Editing a nanobody against a Luteimonas colicin immunity domain protein

The target was a colicin immunity domain-containing protein from Luteimonas, possibly a single domain of the full protein. Its site was a mostly helical surface, with contributions from both ends of the chain. Each effect described here comes from how the interface was rated in a predicted structure, so structures and outcomes alike were computed, not measured.

Target sequence: MSRELEEYIDLIDEYLSSSIDSSHFCNRFIAKFKLAAELPEHEFSILDQLFSDADCFTEDQGLIASNPELYINADQLKERAAEALAALVKEAG

Starting design, a nanobody (VHH) of 113 residues: QVQLQESGGGLVQAGGSLRLSCAASGNTFNIHHMGWYRQAPGKEREFVAAIVLDVATSYADSVKGRFTISRDNAKNTVYLQMNSLKPEDTAVYYCASDALRYWGQGTQVTVSS

Co-folded model of the target and the binder:
């Protein structure tokens, strides 16, 4: 497992264990992914999907209510992060 | 801080089934990520299955469709239902948790032809 992949897994685990909240997770994850070194295609694809999910996260109930197909709440983001982690653990081997 | 104990291993004929259990004890409050790994003699430990938050699962290609991971949060226990077992599934099976920080002692599964 590469050091970079381990760092993503650790960050997702911090989030899923409630060590950081959704907003802090999104800020750290988005910043890390924008600075990404080269990743294998499969791992990049998994993280790119989570990046898209993090971009759709909001705590604004009005935005969620007005366009629920576009925005996701904290519970949905946790589910997306869990899906990403399960896929990443499989790719790591 | 967290102890994992596997059970349910044994000897089974090819085509048979077994269900493994992994009970977690100790400070289990933050355990959201659990998985199964296996190691055959002379081989490296390999991934078998993972479950995250009860909802996200993944499987090694060699076991997909035959093995099912599940979780009972009330009991802090993860299960591996193994169907259509093959001699190639013979290994010590390990439960792991929390970014692979905690490991069980392993349970032997032997599939005879």
């Amino acid at each position: 497992m590469s050091r970079e992949l381990e760092e993503y897994i650790d960050l997702i685990d911090e989030y899923l264990s409630s060590s950081i909240d959704s907003s802090h997770f999104c800020n750290r994850f988005i910043a890390k992914f924008k600075l990404a070194a080269e990743l294998p295609e499969h791992e990049f694809s998994i993280l790119d999907q989570l990046f898209s999910d993090a971009d759709c996260f909001t705590e604004d109930q009005g935005l969620i209510a007005s366009n629920p197909e576009l925005y996701i709440n904290a519970d949905q983001l946790k589910e997306r992060a869990a899906e990403a982690l399960a896929a990443l653990v499989k790719e790591a081997g | 801080q967290v102890q994992l104990q596997e059970s349910g291993g044994g000897l089974v004929q090819a085509g048979g089934s077994l269900r493994l259990s992994c009970a977690a004890s100790g400070n289990t409050f933050n355990i959201h990520h659990m998985g199964w790994y296996r190691q055959a003699p002379g081989k490296e430990r390999e991934f078998v299955a993972a479950i995250v938050l009860d909802v996200a699962t993944s499987y090694a290609d060699s076991v997909k469709g035959r093995f099912t991971i599940s979780r009972d949060n009330a009991k802090n226990t993860v299960y591996l239902q193994m169907n259509s077992l093959k001699p190639e599934d013979t290994a010590v099976y390990y439960c792991a948790s929390d970014a692979l920080r905690y490991w069980g002692q392993g349970t032997q599964v032997t599939v005879s032809s």

Numbering runs sequentially along each chain and follows no antibody scheme. On the target, an early helical stretch presented Ile9, Asp10, Asp13, Leu16 and Ser17. A later one ran from Lys78 to Ala92 and exposed Ala82, Leu85, Ala86 and Val89, with charged residues such as Glu83 and Lys90 alongside. The binder's CDR1 lay against the early stretch, while CDR2 and nearby framework residues covered the later one. Each mutant was built on and compared with the working design, the best one so far, which at first was the starting design.

The first mutant, L53F, came out far behind in the prediction. The binder's Leu53, in CDR2, had rested against the target's Leu16, Lys78 and Ala82, bridging the two helical stretches. With phenylalanine there, the complex could not be modelled reliably, so there were no new contacts to read. Since the residue stayed hydrophobic, the shape of a broad, rigid ring may have been the difficulty.

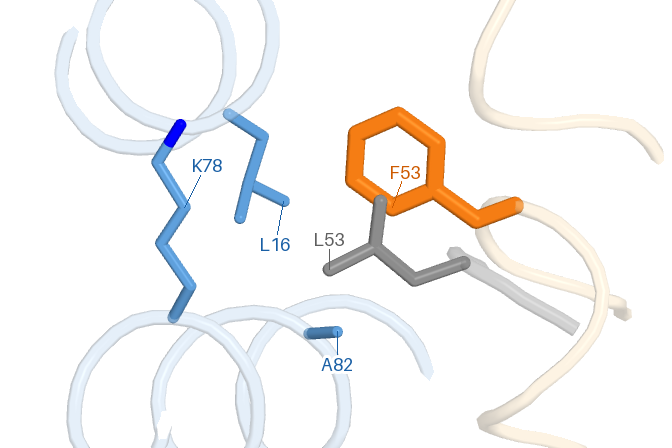
The L53F edit, with the old side chain in gray, the new one in orange and the target's Leu16, Lys78 and Ala82 in blue. In every panel, a dashed line is a polar contact in that particular model; the description keeps to bonds found in a majority of the models.

Pairing L53N with T57D, also in CDR2, was strongly disfavored by the calculation. Asparagine put a polar amide where leucine had met the target's Leu16, and aspartate put a charge where Thr57 had only grazed the target's Ala86. The binder's placement became uncertain, and either edit could have been responsible.

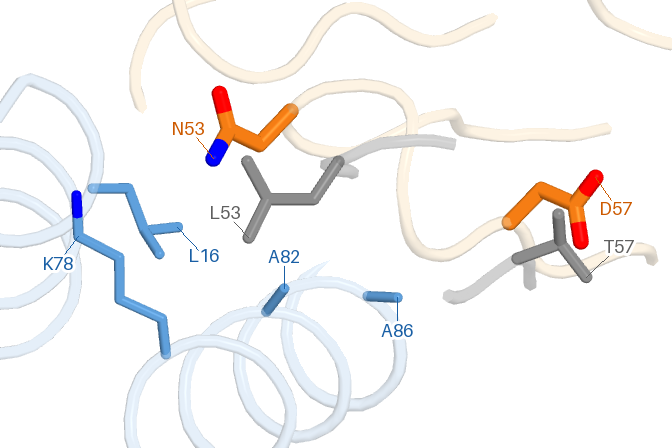
L53N and T57D near the target's Leu16, Lys78, Ala82 and Ala86.

V52T ranked much lower than the working design. The binder's Val52 sat in CDR2 on a wholly nonpolar patch formed by the target's Ala82, Leu85 and Ala86. Threonine has almost the shape of valine but trades a methyl for a hydroxyl. The mutant gave no trustworthy arrangement, though a plausible cost was burying that hydroxyl among side chains that could not hydrogen bond to it.

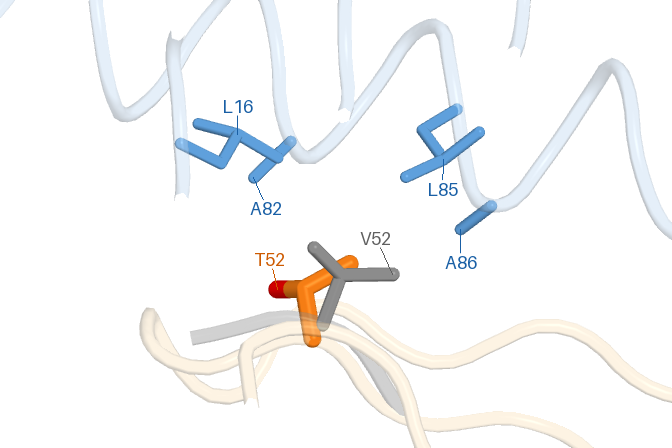
V52T laid onto the earlier design's pose, with the target's Leu16, Ala82, Leu85 and Ala86.

The double edit V52F and A56F was predicted to destabilize the complex severely. Val52 and Ala56 of the binder both touched the target's Ala82, and Ala56 also met Glu83. Alanines on a helix let a partner come very close, so two added rings may have had nowhere to go. The docking was too doubtful to confirm this or to separate the edits.

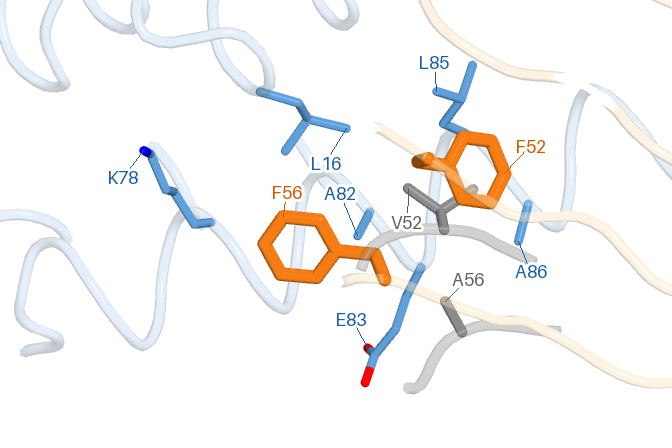
V52F and A56F among the target's Leu16, Lys78, Ala82, Glu83, Leu85 and Ala86.

With S58Y, the mutant fell far behind in the prediction. The binder's Ser58, in CDR2, had hydrogen bonded to the backbone of the target's Ala86 and lain against both Ala86 and Lys90. A serine that reaches the backbone is already close to the helix, which suggested little room for tyrosine. No dependable model of the complex emerged.

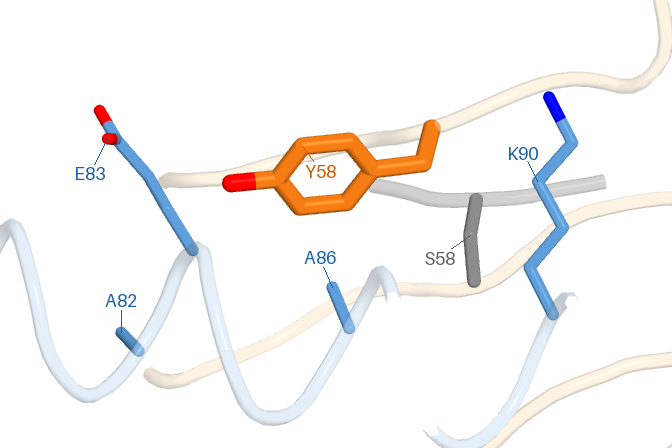
S58Y beside the target's Ala82, Glu83, Ala86 and Lys90.

The calculation also weighed heavily against S58R, and again the binder found no clear seat. Arginine is more flexible than tyrosine but still far longer than serine, and it would have brought a positive charge near the target's Lys90. Crowding could account for both results, with repulsion a possible extra cost here.

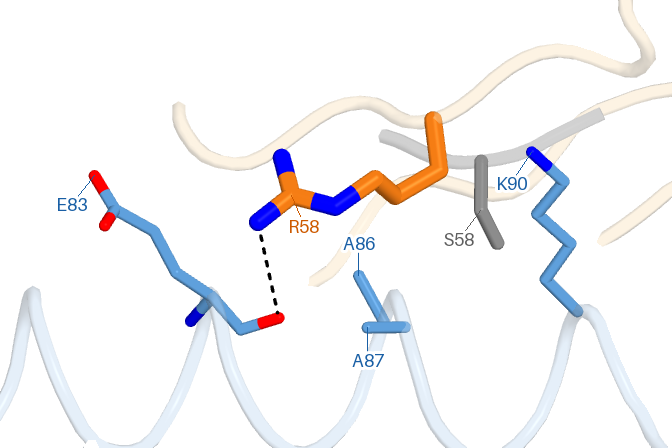
S58R with the target's Glu83, Ala86, Ala87 and Lys90.

A99K, in CDR3, left the ranking essentially unchanged. The binder's Ala99 had only brushed the target's Asp13, whereas the lysine lay along Ile9 and formed a salt bridge with Asp10. The charges were complementary, but an exposed ion pair often barely repays the cost of shedding water and fixing a long side chain, which may have been the case here. The edit was not kept.

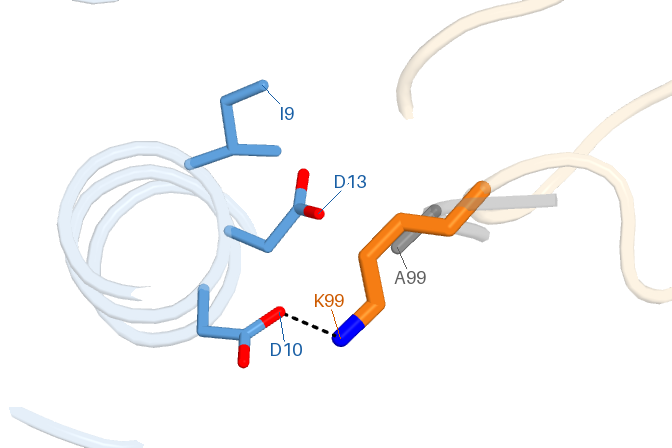
A99K next to the target's Ile9, Asp10 and Asp13.

A mutant carrying T57V and S58L ranked lower. Both edits replaced a hydroxyl-bearing binder residue with a nonpolar one near the target's Ala86, and leucine also added bulk where serine had bonded to the backbone. The predicted geometry was too uncertain to show any new packing, or which edit mattered more.

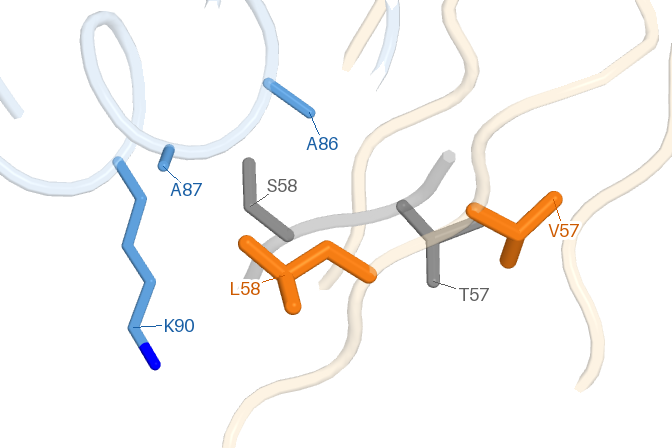
T57V and S58L near the target's Ala86, Ala87 and Lys90.

On its own, T57A was strongly disfavored. The binder's Thr57 had made only a glancing contact with the target's Ala86, yet without it the complex was no longer placed with confidence. The contacts did not explain this. Threonine may have been supporting the local shape of CDR2.

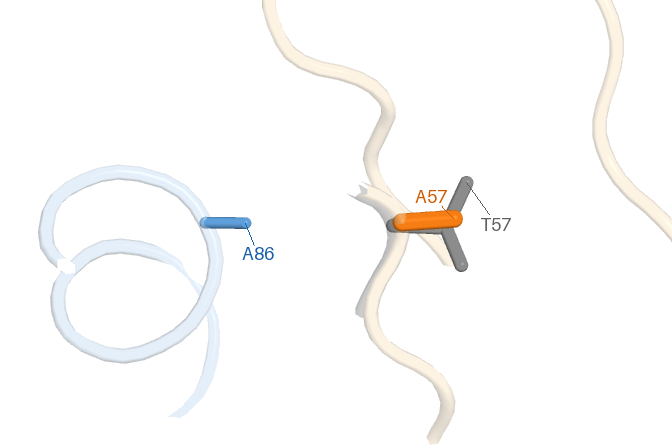
T57A and the target's Ala86.

H33R, in CDR1, was predicted to be highly destabilizing. The binder's His33 had leaned on the target's Leu85. Arginine might in principle have reached the acidic Asp13, but the mutant yielded no credible complex. A compact ring presumably suited the hydrophobic surface better than a long, charged chain.

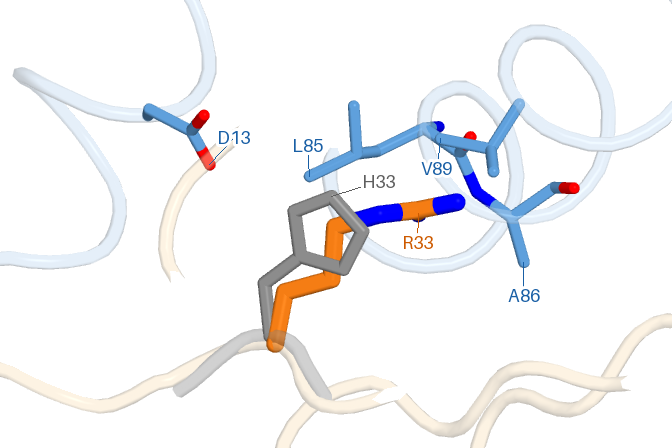
H33R laid onto the earlier design's pose, with the target's Asp13, Leu85, Ala86 and Val89.

Combining A56S with S58L put the mutant far behind in the prediction, with its orientation unresolved. Serine added a hydroxyl where the binder's Ala56 had met the target's Ala82 and Glu83, and leucine again enlarged the residue facing Ala86 and Lys90. Both mutants containing Leu58 had now ranked lower, consistent with crowding, although neither tested it alone.

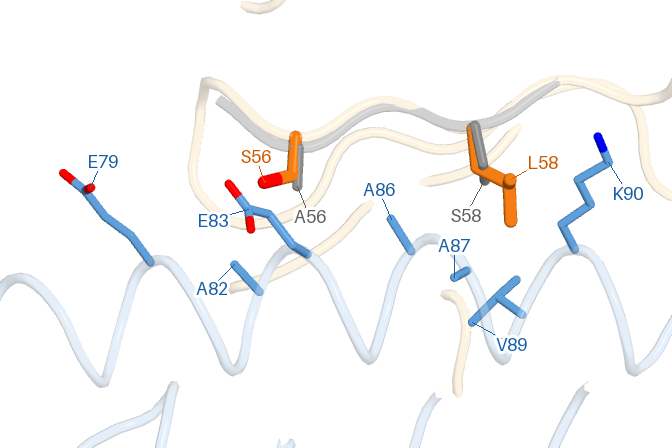
A56S and S58L laid onto the earlier design's pose, along the target's helix from Glu79 to Lys90.

S58G ranked much lower as well. Glycine could not have crowded the target's Ala86 or Lys90, but it removed the serine's packing and hydrogen bond together, and may have loosened the binder's backbone. The model was too unsure to distinguish these possibilities.

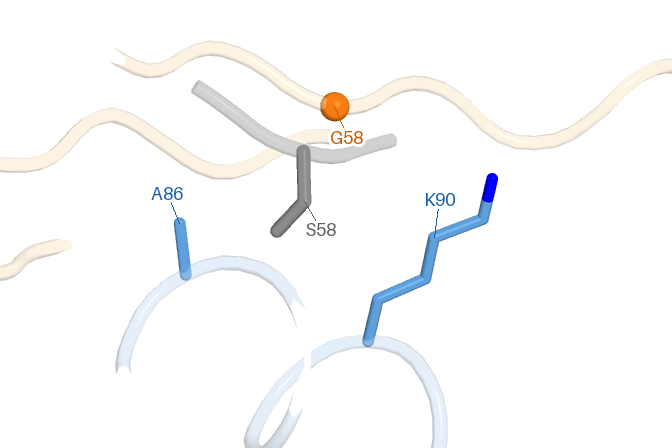
S58G opposite the target's Ala86 and Lys90.

S58A came out ahead in the prediction and became the working design. Alanine gave up the hydrogen bond to the target's backbone but kept the contacts with Ala86 and Lys90, so that bond was evidently dispensable. Taken with the earlier edits, this suggested a shallow space that a methyl group filled neatly, that glycine left empty and that larger side chains overfilled.

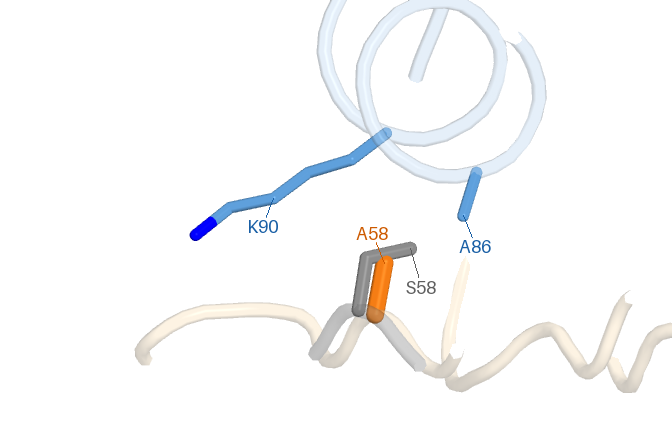
S58A against the target's Ala86 and Lys90.

H32N, in CDR1, was favored by the calculation and was carried forward alongside Ala58. In the working design, the binder's His32 had touched the target's Leu16 and Ser17 and hydrogen bonded to the backbone of Leu16. Asparagine stayed against Leu16 but bonded instead to Ser17 and to both the side chain and backbone of Asp13. A small amide that can donate and accept seemed well matched to this polar spot. Elsewhere, the binder's Arg101 gained a salt bridge with the target's Asp10, while Phe47 lost its backbone hydrogen bond to Gly93 and Leu53 left Ala82, so a shift in seating may also have contributed.

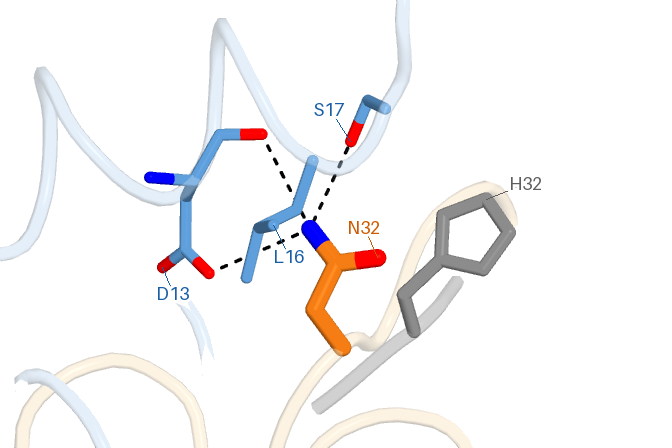
H32N with the target's Asp13, Leu16 and Ser17.

A58H was predicted to destabilize the complex considerably. Histidine kept the alanine's contacts with the target's Ala86 and Lys90 and reached Ala87 too, and the binder's Asn30 picked up a hydrogen bond to Ser17. However, the backbone of the binder's Tyr59 lost its hydrogen bond to Lys90. The ring probably pushed this end of CDR2 off the helix, in keeping with the other large residues tried here.

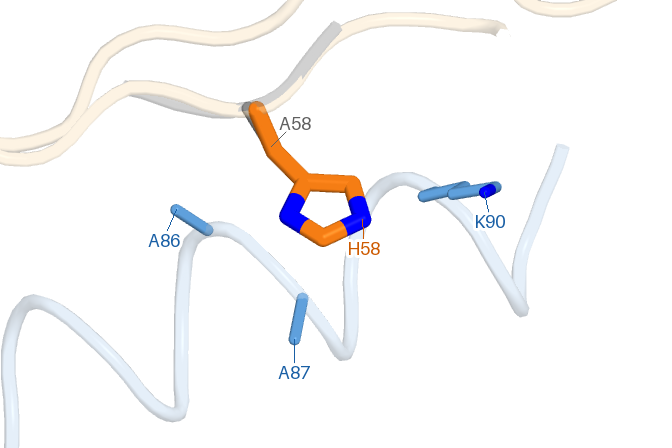
A58H beside the target's Ala86, Ala87 and Lys90.

V55L together with D98G ranked far higher, and both edits joined the working design. In CDR2, the binder's Val55 had scarcely reached the target's Ala82, whereas the longer leucine lay against Lys78, Glu79 and Ala82, where the carbon stems of the charged residues could offer a nonpolar surface. In CDR3, Asp98 had sat close to the target's Asp10 and Asp13, and glycine removed that like charge without making a lasting contact itself. Better packing and relief of repulsion were both plausible gains, but neither edit was tested alone.

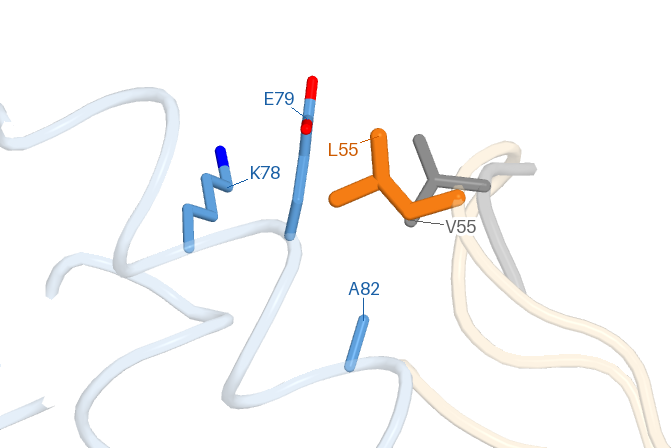
V55L along the target's Lys78, Glu79 and Ala82.

The mutant with F29S and L100G came out behind in the prediction. The binder's Phe29, in CDR1, had made no consistent contact, and serine only skimmed the target's Ser17. In CDR3, Leu100 had covered the target's Met1 and Ala92, and glycine lost both. The binder's His33 and Tyr37 also lost their hold on the target's Val89, although Asp61 gained a salt bridge with Lys90.

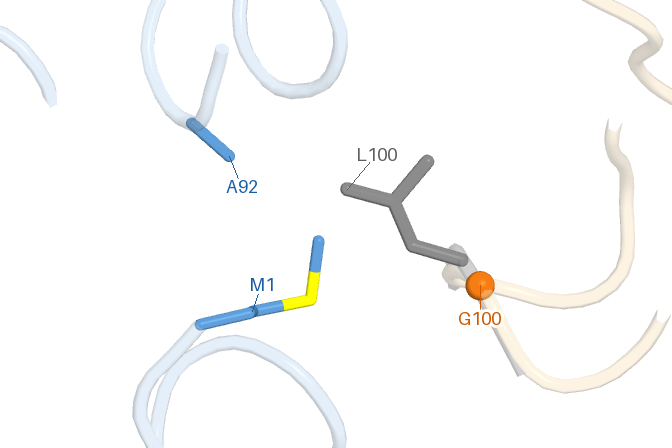
L100G, from the double mutant, with the target's Met1 and Ala92.

L100G alone was likewise disfavored, so it was sufficient for a loss without F29S. The packing on the target's Met1 and Ala92 disappeared again, as did the hydrogen bond from the binder's Tyr37 to the backbone of Val89, and the same Asp61 salt bridge appeared without making up the difference. Leucine seemed to anchor CDR3 where the two ends of the target chain met.

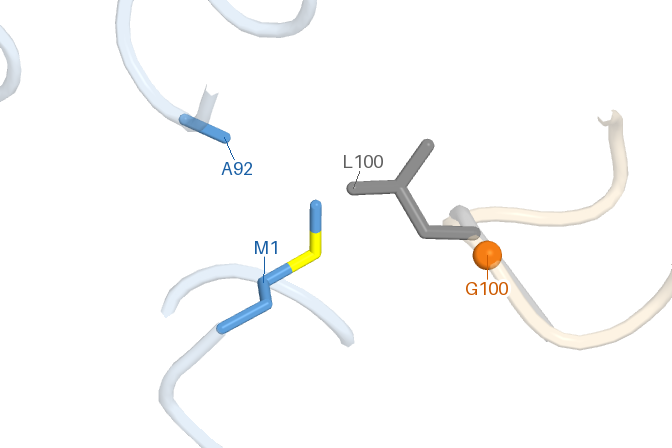
L100G as a single edit, with the target's Met1 and Ala92.

L53K with R101I ranked far below the working design. The binder's Lys53 hydrogen bonded to the backbone of the target's Leu16 in place of the leucine's hydrophobic packing. In CDR3, Ile101 lost the arginine's salt bridge with Asp10 and found no regular partner. Nearby, the binder's Ala99 came away from the target's Ile9, and Leu100 from Met1. Each edit removed a well-matched interaction, and the loss could not be assigned to just one.

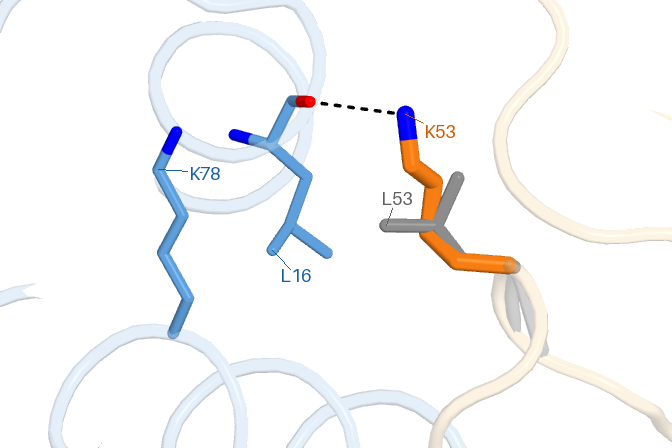
L53K near the target's Leu16 and Lys78.

The best design overall carried H32N, V55L, S58A and D98G. It ranked far higher than the starting design, and its interface was predicted with confidence.

Final design: QVQLQESGGGLVQAGGSLRLSCAASGNTFNINHMGWYRQAPGKEREFVAAIVLDLATAYADSVKGRFTISRDNAKNTVYLQMNSLKPEDTAVYYCASGALRYWGQGTQVTVSS

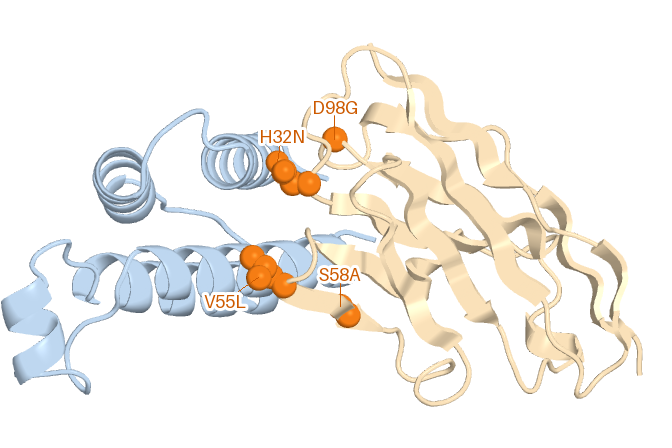
The whole final complex, with the target in pale blue, the binder in pale orange and the side chains that differ from the start as orange spheres.

On the target's later helix, the predictions favored a close, nonpolar fit: Val52 on Ala82, Leu85 and Ala86, a compact His33 on Leu85 and Val89, and small residues at binder positions 56 and 58, with alanine the best tried at 58. Leucine suited position 53 against the target's Leu16 and position 100 against Met1 and Ala92, and Leu55 was part of the largest gain. The binder's Tyr37, Phe47 and Tyr59 completed the modelled interface around Val89 and Lys90.

The early helix favored polar partners, with Asn32 bonding to the target's Asp13 and Ser17, Arg101 pairing with Asp10 and, probably, no acid at binder position 98. The calculations argued against bulky or polar replacements at 52 and 53, arginine at 33, trimming Thr57 or Leu100, and either glycine or a large side chain at 58. An extra salt bridge from position 99 brought no predicted benefit.